# Reading a Binder Interface: an Antibody Fv on a PqqD Family Protein

## The surface being covered

The binder covers a patch of the target made mostly of helix, along with a short loop and a single strand residue at its edge. Acidic and basic side chains lie close to tyrosines here, so both charge and aromatic packing can matter. The target is a PqqD family protein from Bacteroidota, and the binder is an antibody Fv, a VH paired with a VL.

Everything below is computed, not measured: a model predicts the structure of each complex, and each effect comes from comparing how well the predicted interfaces score.

Target sequence: MKLRKDLMLRNLGDEYVIIDPEQDMIDMSKVYTLNETAAFLWRELQGEEFSVATVTEVLLTYYNVDRAIAEADALRLVQDFERQGLLTE

Starting design: VH: EVQLVESGGGLVQPGGSLRLSCAASGFTISSYFMHWVRQAPGKGLEWVASINVGDGSTSYADSVKGRFTISADTSKNTAYLQMNSLRAEDTAVYYCARSGGGSPRYQEKGLLFYWGQGTLVTVSS VL: DIQMTQSPSSLSASVGDRVTITCRASQSILKALAWYQQKPGKAPKLLIYSADRLQSGVPSRFSGSRSGTDFTLTISSLQPEDFATYYCQQGRSNPLTFGQGTKVEIK

Computed backbone of the complex, before any changes:
Amino acid sequence: MKLRKDLMLRNLGDEYVIIDPEQDMIDMSKVYTLNETAAFLWRELQGEEFSVATVTEVLLTYYNVDRAIAEADALRLVQDFERQGLLTE
Amino acid sequence: EVQLVESGGGLVQPGGSLRLSCAASGFTISSYFMHWVRQAPGKGLEWVASINVGDGSTSYADSVKGRFTISADTSKNTAYLQMNSLRAEDTAVYYCARSGGGSPRYQEKGLLFYWGQGTLVTVSS
Amino acid sequence: DIQMTQSPSSLSASVGDRVTITCRASQSILKALAWYQQKPGKAPKLLIYSADRLQSGVPSRFSGSRSGTDFTLTISSLQPEDFATYYCQQGRSNPLTFGQGTKVEIK
């Protein structure tokens, strides 16, 4: 799977938002927010073919985290990205 | 402004002990990995030890295991390196370094974003 | 252990030259690589993190790239203040390991 390349990541201080600039920014209720770890993953996965296993290995590489925790979080993140329409079709 | 200030270096005889301190300001160490890296005169950089200040877990280079102990005191916002059974090959400038940002669940561990000025340890008879 | 092989060990270049320094990891480290600059008598300073990300306050003439396990630091137009020793470092696994360093001398 791949992330959409037509979206913008914006830093709002304590959080990050994903914005679709083609929607003319009319409806701010449609922005998707990321915490700092998810924003890091968004940047590291840009342009990459990835899976849940890929996300797991990125988390284990950069962070001190148990594999079981990273696997569960990676699955949840991918499911959230799919539900929010952040992946390419 | 993130600052790290090392202290406690000096001249010590082989087999002696020394305790280095790394006073942190501009951030709270409890959310970070803290590291010690050393550089022998005219040589490259060598990682020595790391501590996850949040959970207290530690790791050490093989060359120092059993002799050095990394620790942290969050009330003083300070990391320490206790060095025992010192050898001539431990002679180096010792740098304190901090990891990148993170959260309690996902603490960044491996890249060294901020460095102190270093403190010189000389082990000589 | 992950070995970092850095080359060249030293180089001389003129102001304005494009300089490249390479670092090879003995196994995959993904993008967990940093480049540091160290001037004589000073602590290392972070230039590049995550292989290609420029640290805040670092001039844009510095850049990093990755191809597999091969990493490159580039200085697009060498300045007098860039004479220093440069180190790569992998952050994927303990022990954390550094390249041997590259001394850049300006003629």

Residues are numbered straight along each chain as shown, not by an antibody scheme. Each trial edits the working design, meaning the best one so far.

## The VL loops and the VH residues near N64

Trial 1. Can I order A32E + R92V in VL without worrying about losing binding? VL A32, in the first VL loop, packs on target Y62 and hydrogen-bonds to it through its own backbone. VL R92, in the third loop, forms a salt bridge with target E57 and also hydrogen-bonds to and packs on T61.

Result: No, binding is predicted to drop, and the working design stays as it is. Neither new side chain is placed with confidence, so there are no new contacts to read. A likely reason is charge: valine cannot pair with E57, and glutamate puts a charge against an aromatic ring.

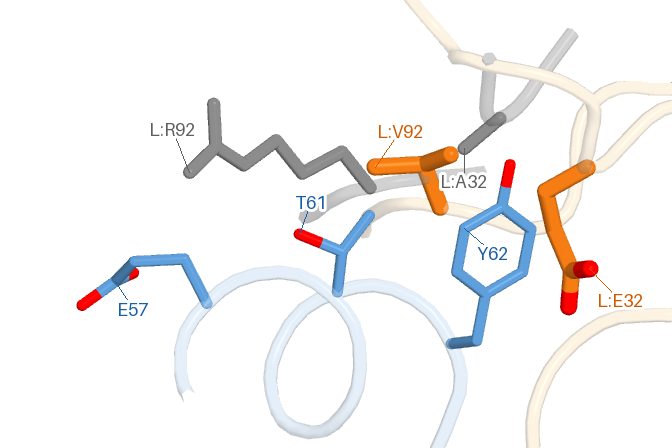
Close-up of VL R92V and A32E with target E57, T61 and Y62; the old side chains are gray, the new ones orange and the target's residues blue. Throughout, dashed lines are the polar contacts of just the one model drawn; the text follows the consensus of the predictions, so the two can differ.

Trial 2. I'd welcome your opinion: does VH F33Q + VL A32N push the affinity up or down? VH F33, in the first VH loop, packs on target N64. VL A32 still has its packing and backbone hydrogen bond at target Y62.

Result: Down, by prediction, and the edits are not kept. The model gives no reliable position for either new residue. Both edits bring in polar side chains, and the loss of the phenylalanine ring may cost packing at N64, though the pair cannot be split.

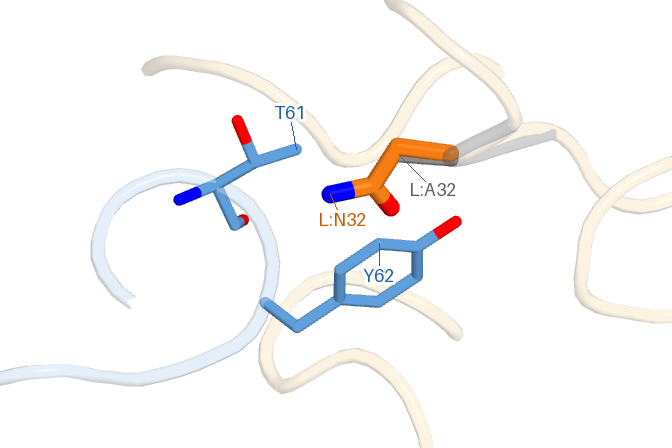
Close-up of VL A32N, laid onto the earlier design's pose, with target T61 and Y62.

Trial 3. Does VH Q107N + VL R53W compromise recognition of the target? VH Q107, in the long third VH loop, meets target N64 backbone to backbone. VL R53, in the second VL loop, packs on target R43 although both carry a positive charge.

Result: Yes, recognition is predicted to suffer, so the working design is unchanged. Neither replacement settles into a trustworthy pose. The contacts do not explain the drop: tryptophan removes the clash of like charges, and the Q107 bond does not involve its side chain.

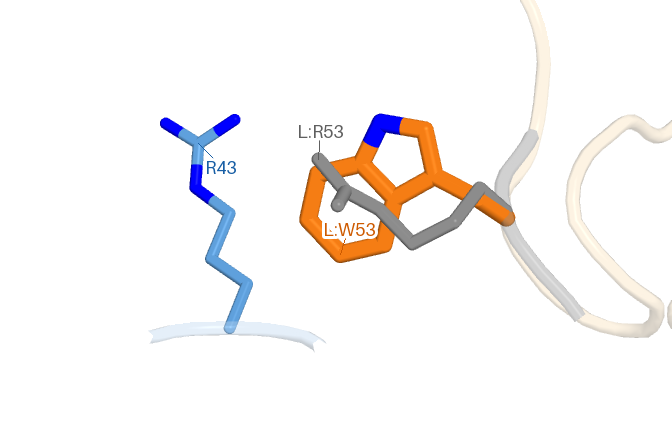
Close-up of VL R53W, laid onto the earlier design's pose, with target R43.

## The long VH loop over Y62, Y63 and N64

Trial 4. Does Y106P + K109R in VH make this a weaker binder of the target? VH Y106 packs on target T37, L59, Y63, V65 and D73, and hydrogen-bonds to D73. VH K109 reaches the backbone of target L60 with its side chain, pairs backbone to backbone with Y62, and packs on Y62, Y63 and N64.

Result: Yes, weaker, according to the model, and the edits are dropped. The new contacts cannot be read with confidence. Proline has neither the aromatic ring nor the hydroxyl of tyrosine, which probably hurts, but K109R may share the blame.

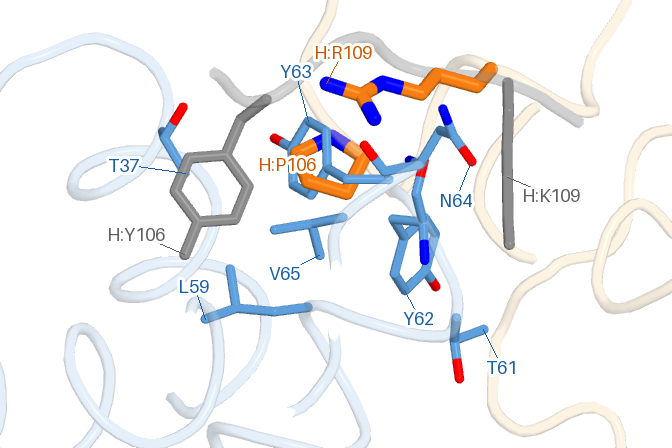
Close-up of VH Y106P and K109R, laid onto the earlier design's pose, with target T37, L59, T61, Y62, Y63, N64 and V65.

Trial 5. Is VH E108W + VL A32I an upgrade over the working design? VH E108 packs on target Y63 alone. VL A32 packs on target Y62 and holds it with a backbone hydrogen bond.

Result: Yes, a large predicted upgrade, and this pair becomes the new working design. VH W108 now packs on target F40, Y62 and Y63, while VL I32 keeps its packing on Y62 but loses the backbone bond. Nearby, VL L30 shifts from target V58 and T61 to Y62, VL K31 gives up a backbone bond to Y62 and gains a salt bridge with E44, and VL Y49 hydrogen-bonds to E36. The likely gain is nonpolar and aromatic surface against aromatic residues, with the two edits sharing the credit.

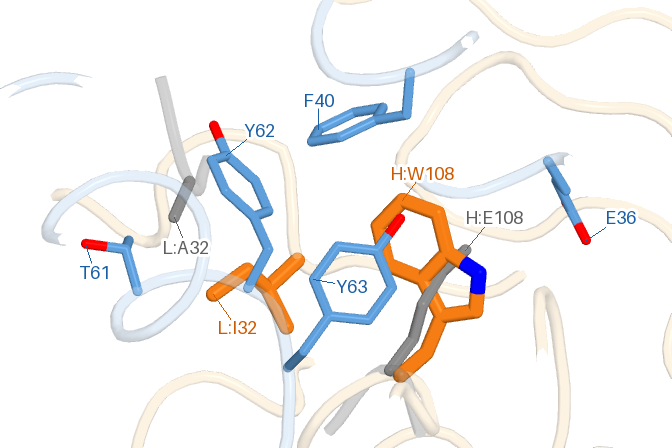
Close-up of VH E108W and VL A32I with target E36, F40, T61, Y62 and Y63.

Trial 6. Tell me if VH K109H + VL L30F compromises binding. VH K109 bonds to the backbone of target L60, pairs with the Y62 backbone and packs on Y63. VL L30, in the first VL loop, packs on target Y62.

Result: Yes, binding is predicted to fall sharply, and the working design stands. Neither new side chain has a dependable pose. Histidine is shorter than lysine and may not reach L60 in the same way, though L30F could contribute too.

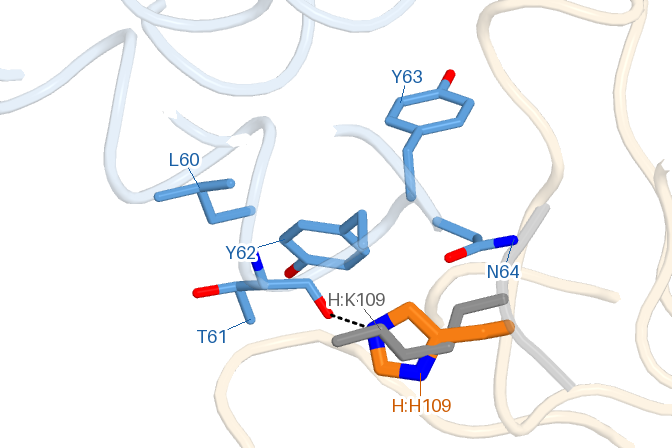
Close-up of VH K109H with target L60, T61, Y62, Y63 and N64.

Trial 7. Can I order G101N + Y106L in VH without worrying about losing binding? VH G101 only grazes target E36. VH Y106 keeps its broad packing, from target T37 to D73, and its hydrogen bond to D73.

Result: No, a large loss is predicted, and neither edit is carried forward. The new residues are not confidently placed. Leucine is greasy but has no ring and cannot hydrogen-bond to D73 with its side chain, a plausible cause that G101N leaves unproven.

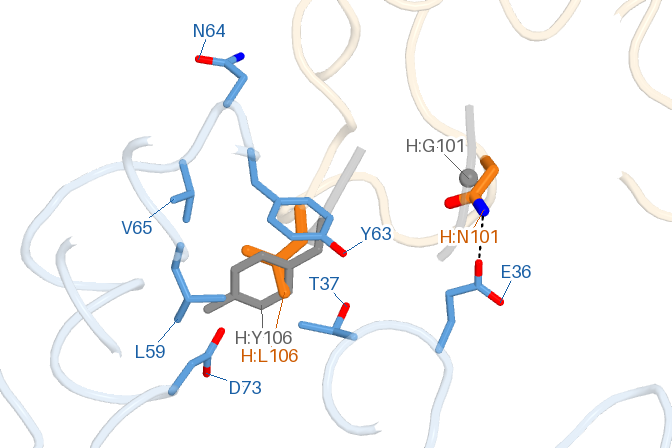
Close-up of VH Y106L and G101N with target E36, T37, L59, Y63, N64, V65 and D73.

## The R43 corner and the approach to Y62

Trial 8. What is your opinion of VH S103D + VL R53E: does it push the affinity up or down? VH S103 makes only slight contact with target N35 and T37. VL R53 sits near target R43, positive beside positive.

Result: Up, in a plain predicted improvement, and the pair joins the working design. VL E53 now forms a salt bridge with target R43, while VH D103 has no steady contact with the target. Swapping a like charge for an opposite one is the probable reason, although S103D is not tested alone.

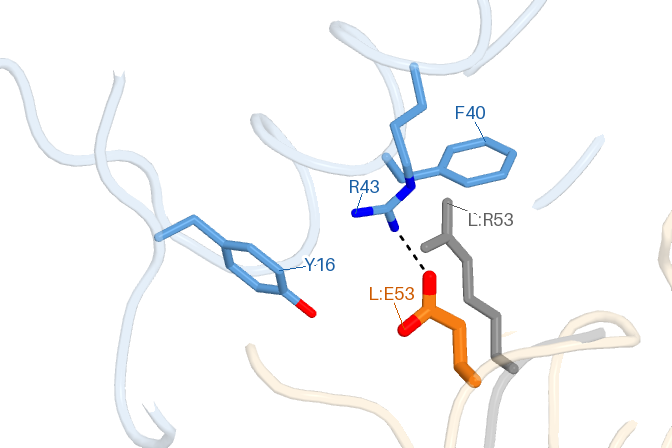
Close-up of VL R53E with target Y16, F40 and R43.

Trial 9. Does VH P104R + VL L30V compromise recognition? VH P104 has no lasting contact with the target. VL L30 packs on target Y62.

Result: Yes, recognition is predicted to weaken, and the working design remains. VH R104 still finds no steady partner, and VL V30 still packs on Y62. VL K31 gains packing on Y62, while VH K109 loses its packing on N64. Valine's smaller side chain may fill less space, but these contacts explain the result only in part.

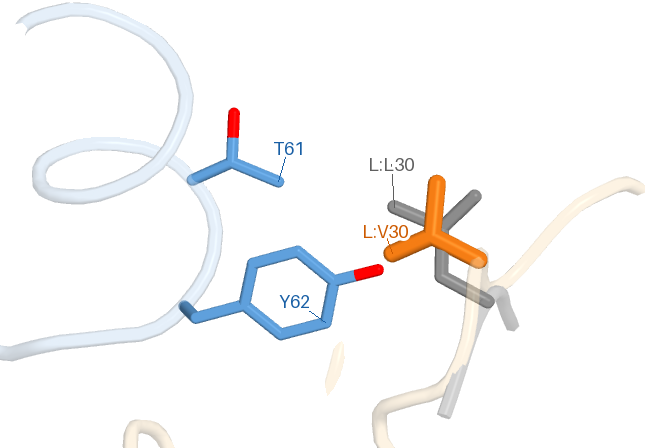
Close-up of VL L30V with target T61 and Y62.

## Back to the long VH loop

Trial 10. Does Q107T + K109V in VH make this a weaker binder? VH Q107 pairs with target N64 through the backbone. VH K109 bonds to the L60 backbone, pairs with the Y62 backbone, and packs on Y63 and N64.

Result: Yes, much weaker by prediction, so the edits are set aside. No trustworthy contacts appear for either one. Valine's side chain cannot hydrogen-bond to L60, which likely matters, while the part played by Q107T stays unclear.

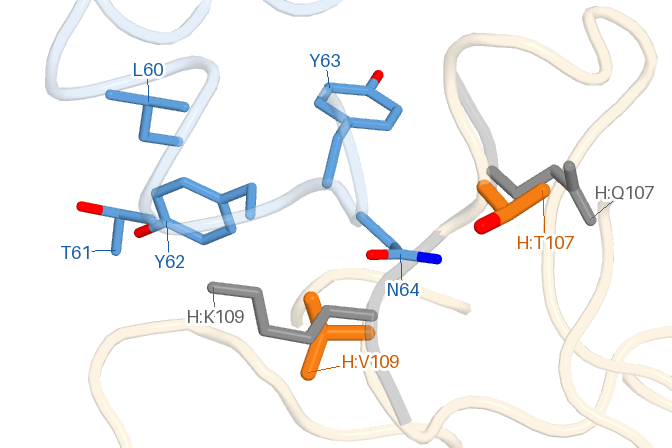
Close-up of VH K109V and Q107T with target L60, T61, Y62, Y63 and N64.

Trial 11. Is VH K109F + VL E53D an upgrade over the working design? VH K109 holds the same bonds and packing at target L60, Y62, Y63 and N64. VL E53 forms its salt bridge with target R43.

Result: No, a steep downgrade is predicted, and the working design is kept. The model is unsure where either new side chain goes. Phenylalanine adds a ring but loses lysine's hydrogen bond. Aspartate keeps the negative charge on a shorter side chain, so its share is hard to judge.

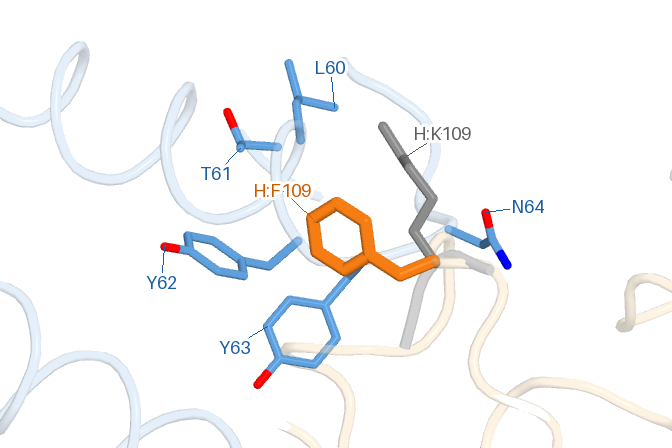
Close-up of VH K109F, laid onto the earlier design's pose, with target L60, T61, Y62, Y63 and N64.

Trial 12. Tell me if F33V + Y106K in VH compromises binding. VH F33 packs on target N64. VH Y106 packs on T37, L59, Y63, V65 and D73, and hydrogen-bonds to D73.

Result: Yes, severely, in the model's estimate, and nothing carries over. Neither residue gets a reliable pose. Lysine's positive charge could in principle suit D73, so the loss of aromatic rings is the likelier problem, here at both positions.

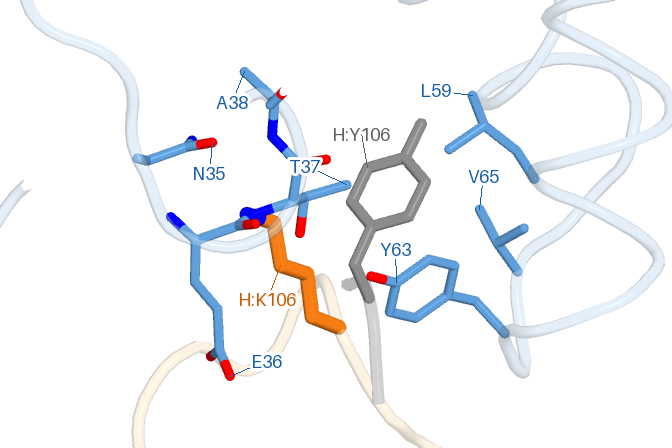
Close-up of VH Y106K, laid onto the earlier design's pose, with target N35, E36, T37, A38, L59, Y63 and V65.

## The VL side, from E36 to R43

Trial 13. Can I order Y49G + E53Y in VL without worrying about losing binding? VL Y49, a framework residue, hydrogen-bonds to and packs on target E36. VL E53 pairs with target R43.

Result: No, binding is expected to drop, and the working design holds. VL G49 has no steady contact, while VL Y53 packs on target F40 and R43. VL D52 picks up a salt bridge with R43, and VL K31 packs on E44 and Y62, but VH W108 and VL L30 both lose their packing on Y62. Glycine has no side chain to replace tyrosine's contacts, which probably outweighs the gains.

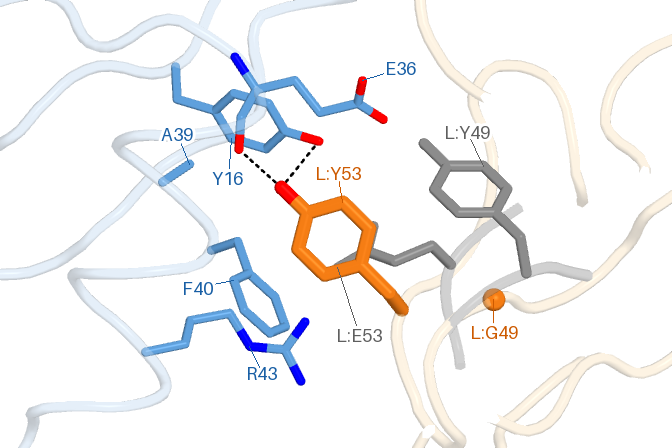
Close-up of VL E53Y and Y49G with target Y16, E36, A39, F40 and R43.

## The patch beneath VH Y106

Trial 14. Your opinion, please: does Y106S + G110A in VH push the affinity up or down? VH Y106 has the same wide packing and bond to target D73. VH G110 scarcely meets target N64.

Result: Down, and by a wide predicted margin, so the working design is untouched. Neither replacement can be located with confidence. Serine keeps a hydroxyl but is far too small to cover the same surface, a likely cause.

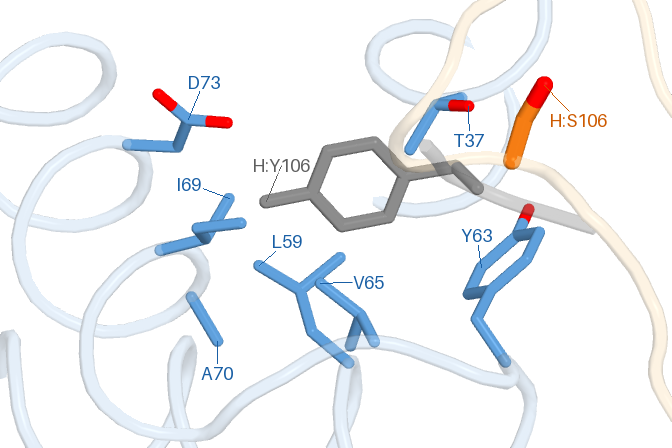
Close-up of VH Y106S, laid onto the earlier design's pose, with target T37, L59, Y63, V65, I69, A70 and D73.

Trial 15. Does Y106N + K109N in VH compromise recognition? VH Y106 covers target T37 through D73, and VH K109 bonds at L60 and Y62 while packing on Y63 and N64.

Result: Yes, a heavy loss is predicted, and the edits are rejected. The new contacts are unresolved. Asparagine is polar but small, with no ring for the first site and less reach than lysine at the second.

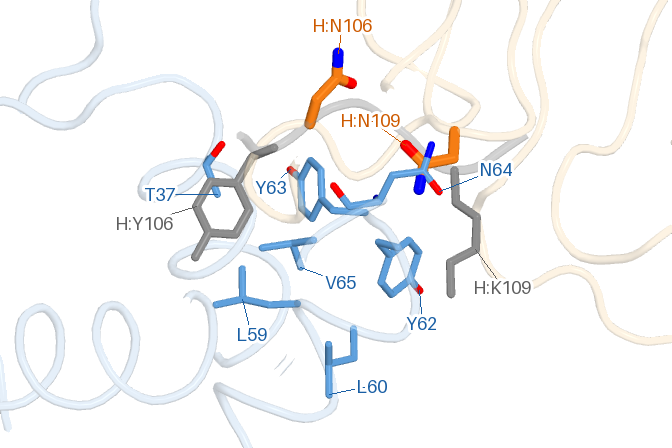
Close-up of VH Y106N and K109N, laid onto the earlier design's pose, with target T37, L59, L60, Y62, Y63, N64 and V65.

## The whole interface and what it asks for

The best design overall carries VH S103D + E108W and VL A32I + R53E. It is predicted to bind far better than the start, with moderate confidence in its interface.

Final design: VH: EVQLVESGGGLVQPGGSLRLSCAASGFTISSYFMHWVRQAPGKGLEWVASINVGDGSTSYADSVKGRFTISADTSKNTAYLQMNSLRAEDTAVYYCARSGGGDPRYQWKGLLFYWGQGTLVTVSS VL: DIQMTQSPSSLSASVGDRVTITCRASQSILKILAWYQQKPGKAPKLLIYSADELQSGVPSRFSGSRSGTDFTLTISSLQPEDFATYYCQQGRSNPLTFGQGTKVEIK

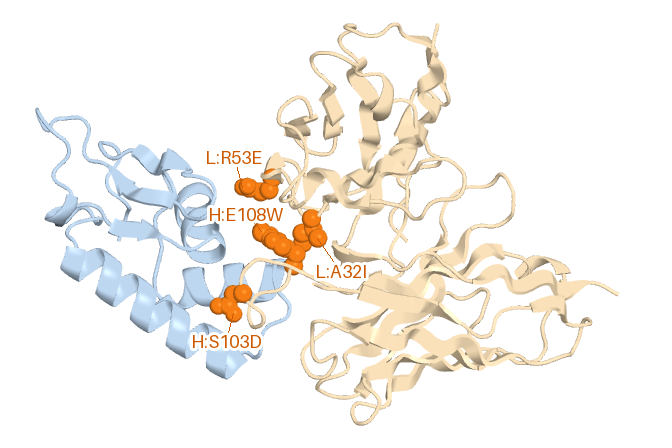
The whole final complex, with the target pale blue, the binder pale orange and the side chains that differ from the start shown as orange spheres.

The predictions favor an aromatic anchor at VH 106. Proline, leucine, lysine, serine and asparagine all do worse there, always alongside another edit. Phenylalanine is untested, so the value of the hydroxyl alone stays open.

At VH 109 they favor lysine, which bonds to the L60 backbone. Arginine, histidine, valine, phenylalanine and asparagine all fall short, again in pairs, so neither charge nor bulk alone seems enough.

Around target Y62 and Y63, the predictions favor tryptophan at VH 108 and a nonpolar side chain at VL 32, where glutamate and asparagine fare worse. Leucine at VL 30 looks worth keeping, as does phenylalanine at VH 33, though no trial isolates either.

Near target R43, glutamate at VL 53 is the favored choice. Arginine there faces a like charge, and tryptophan, aspartate and tyrosine all arrive in losing pairs. Tyrosine at VL 49 appears useful for its contacts with E36.

What to avoid, on this evidence, is a small or ringless residue at VH 106, a replacement for the lysine at VH 109, a polar side chain facing Y62 from VL 32, and a positive charge beside R43.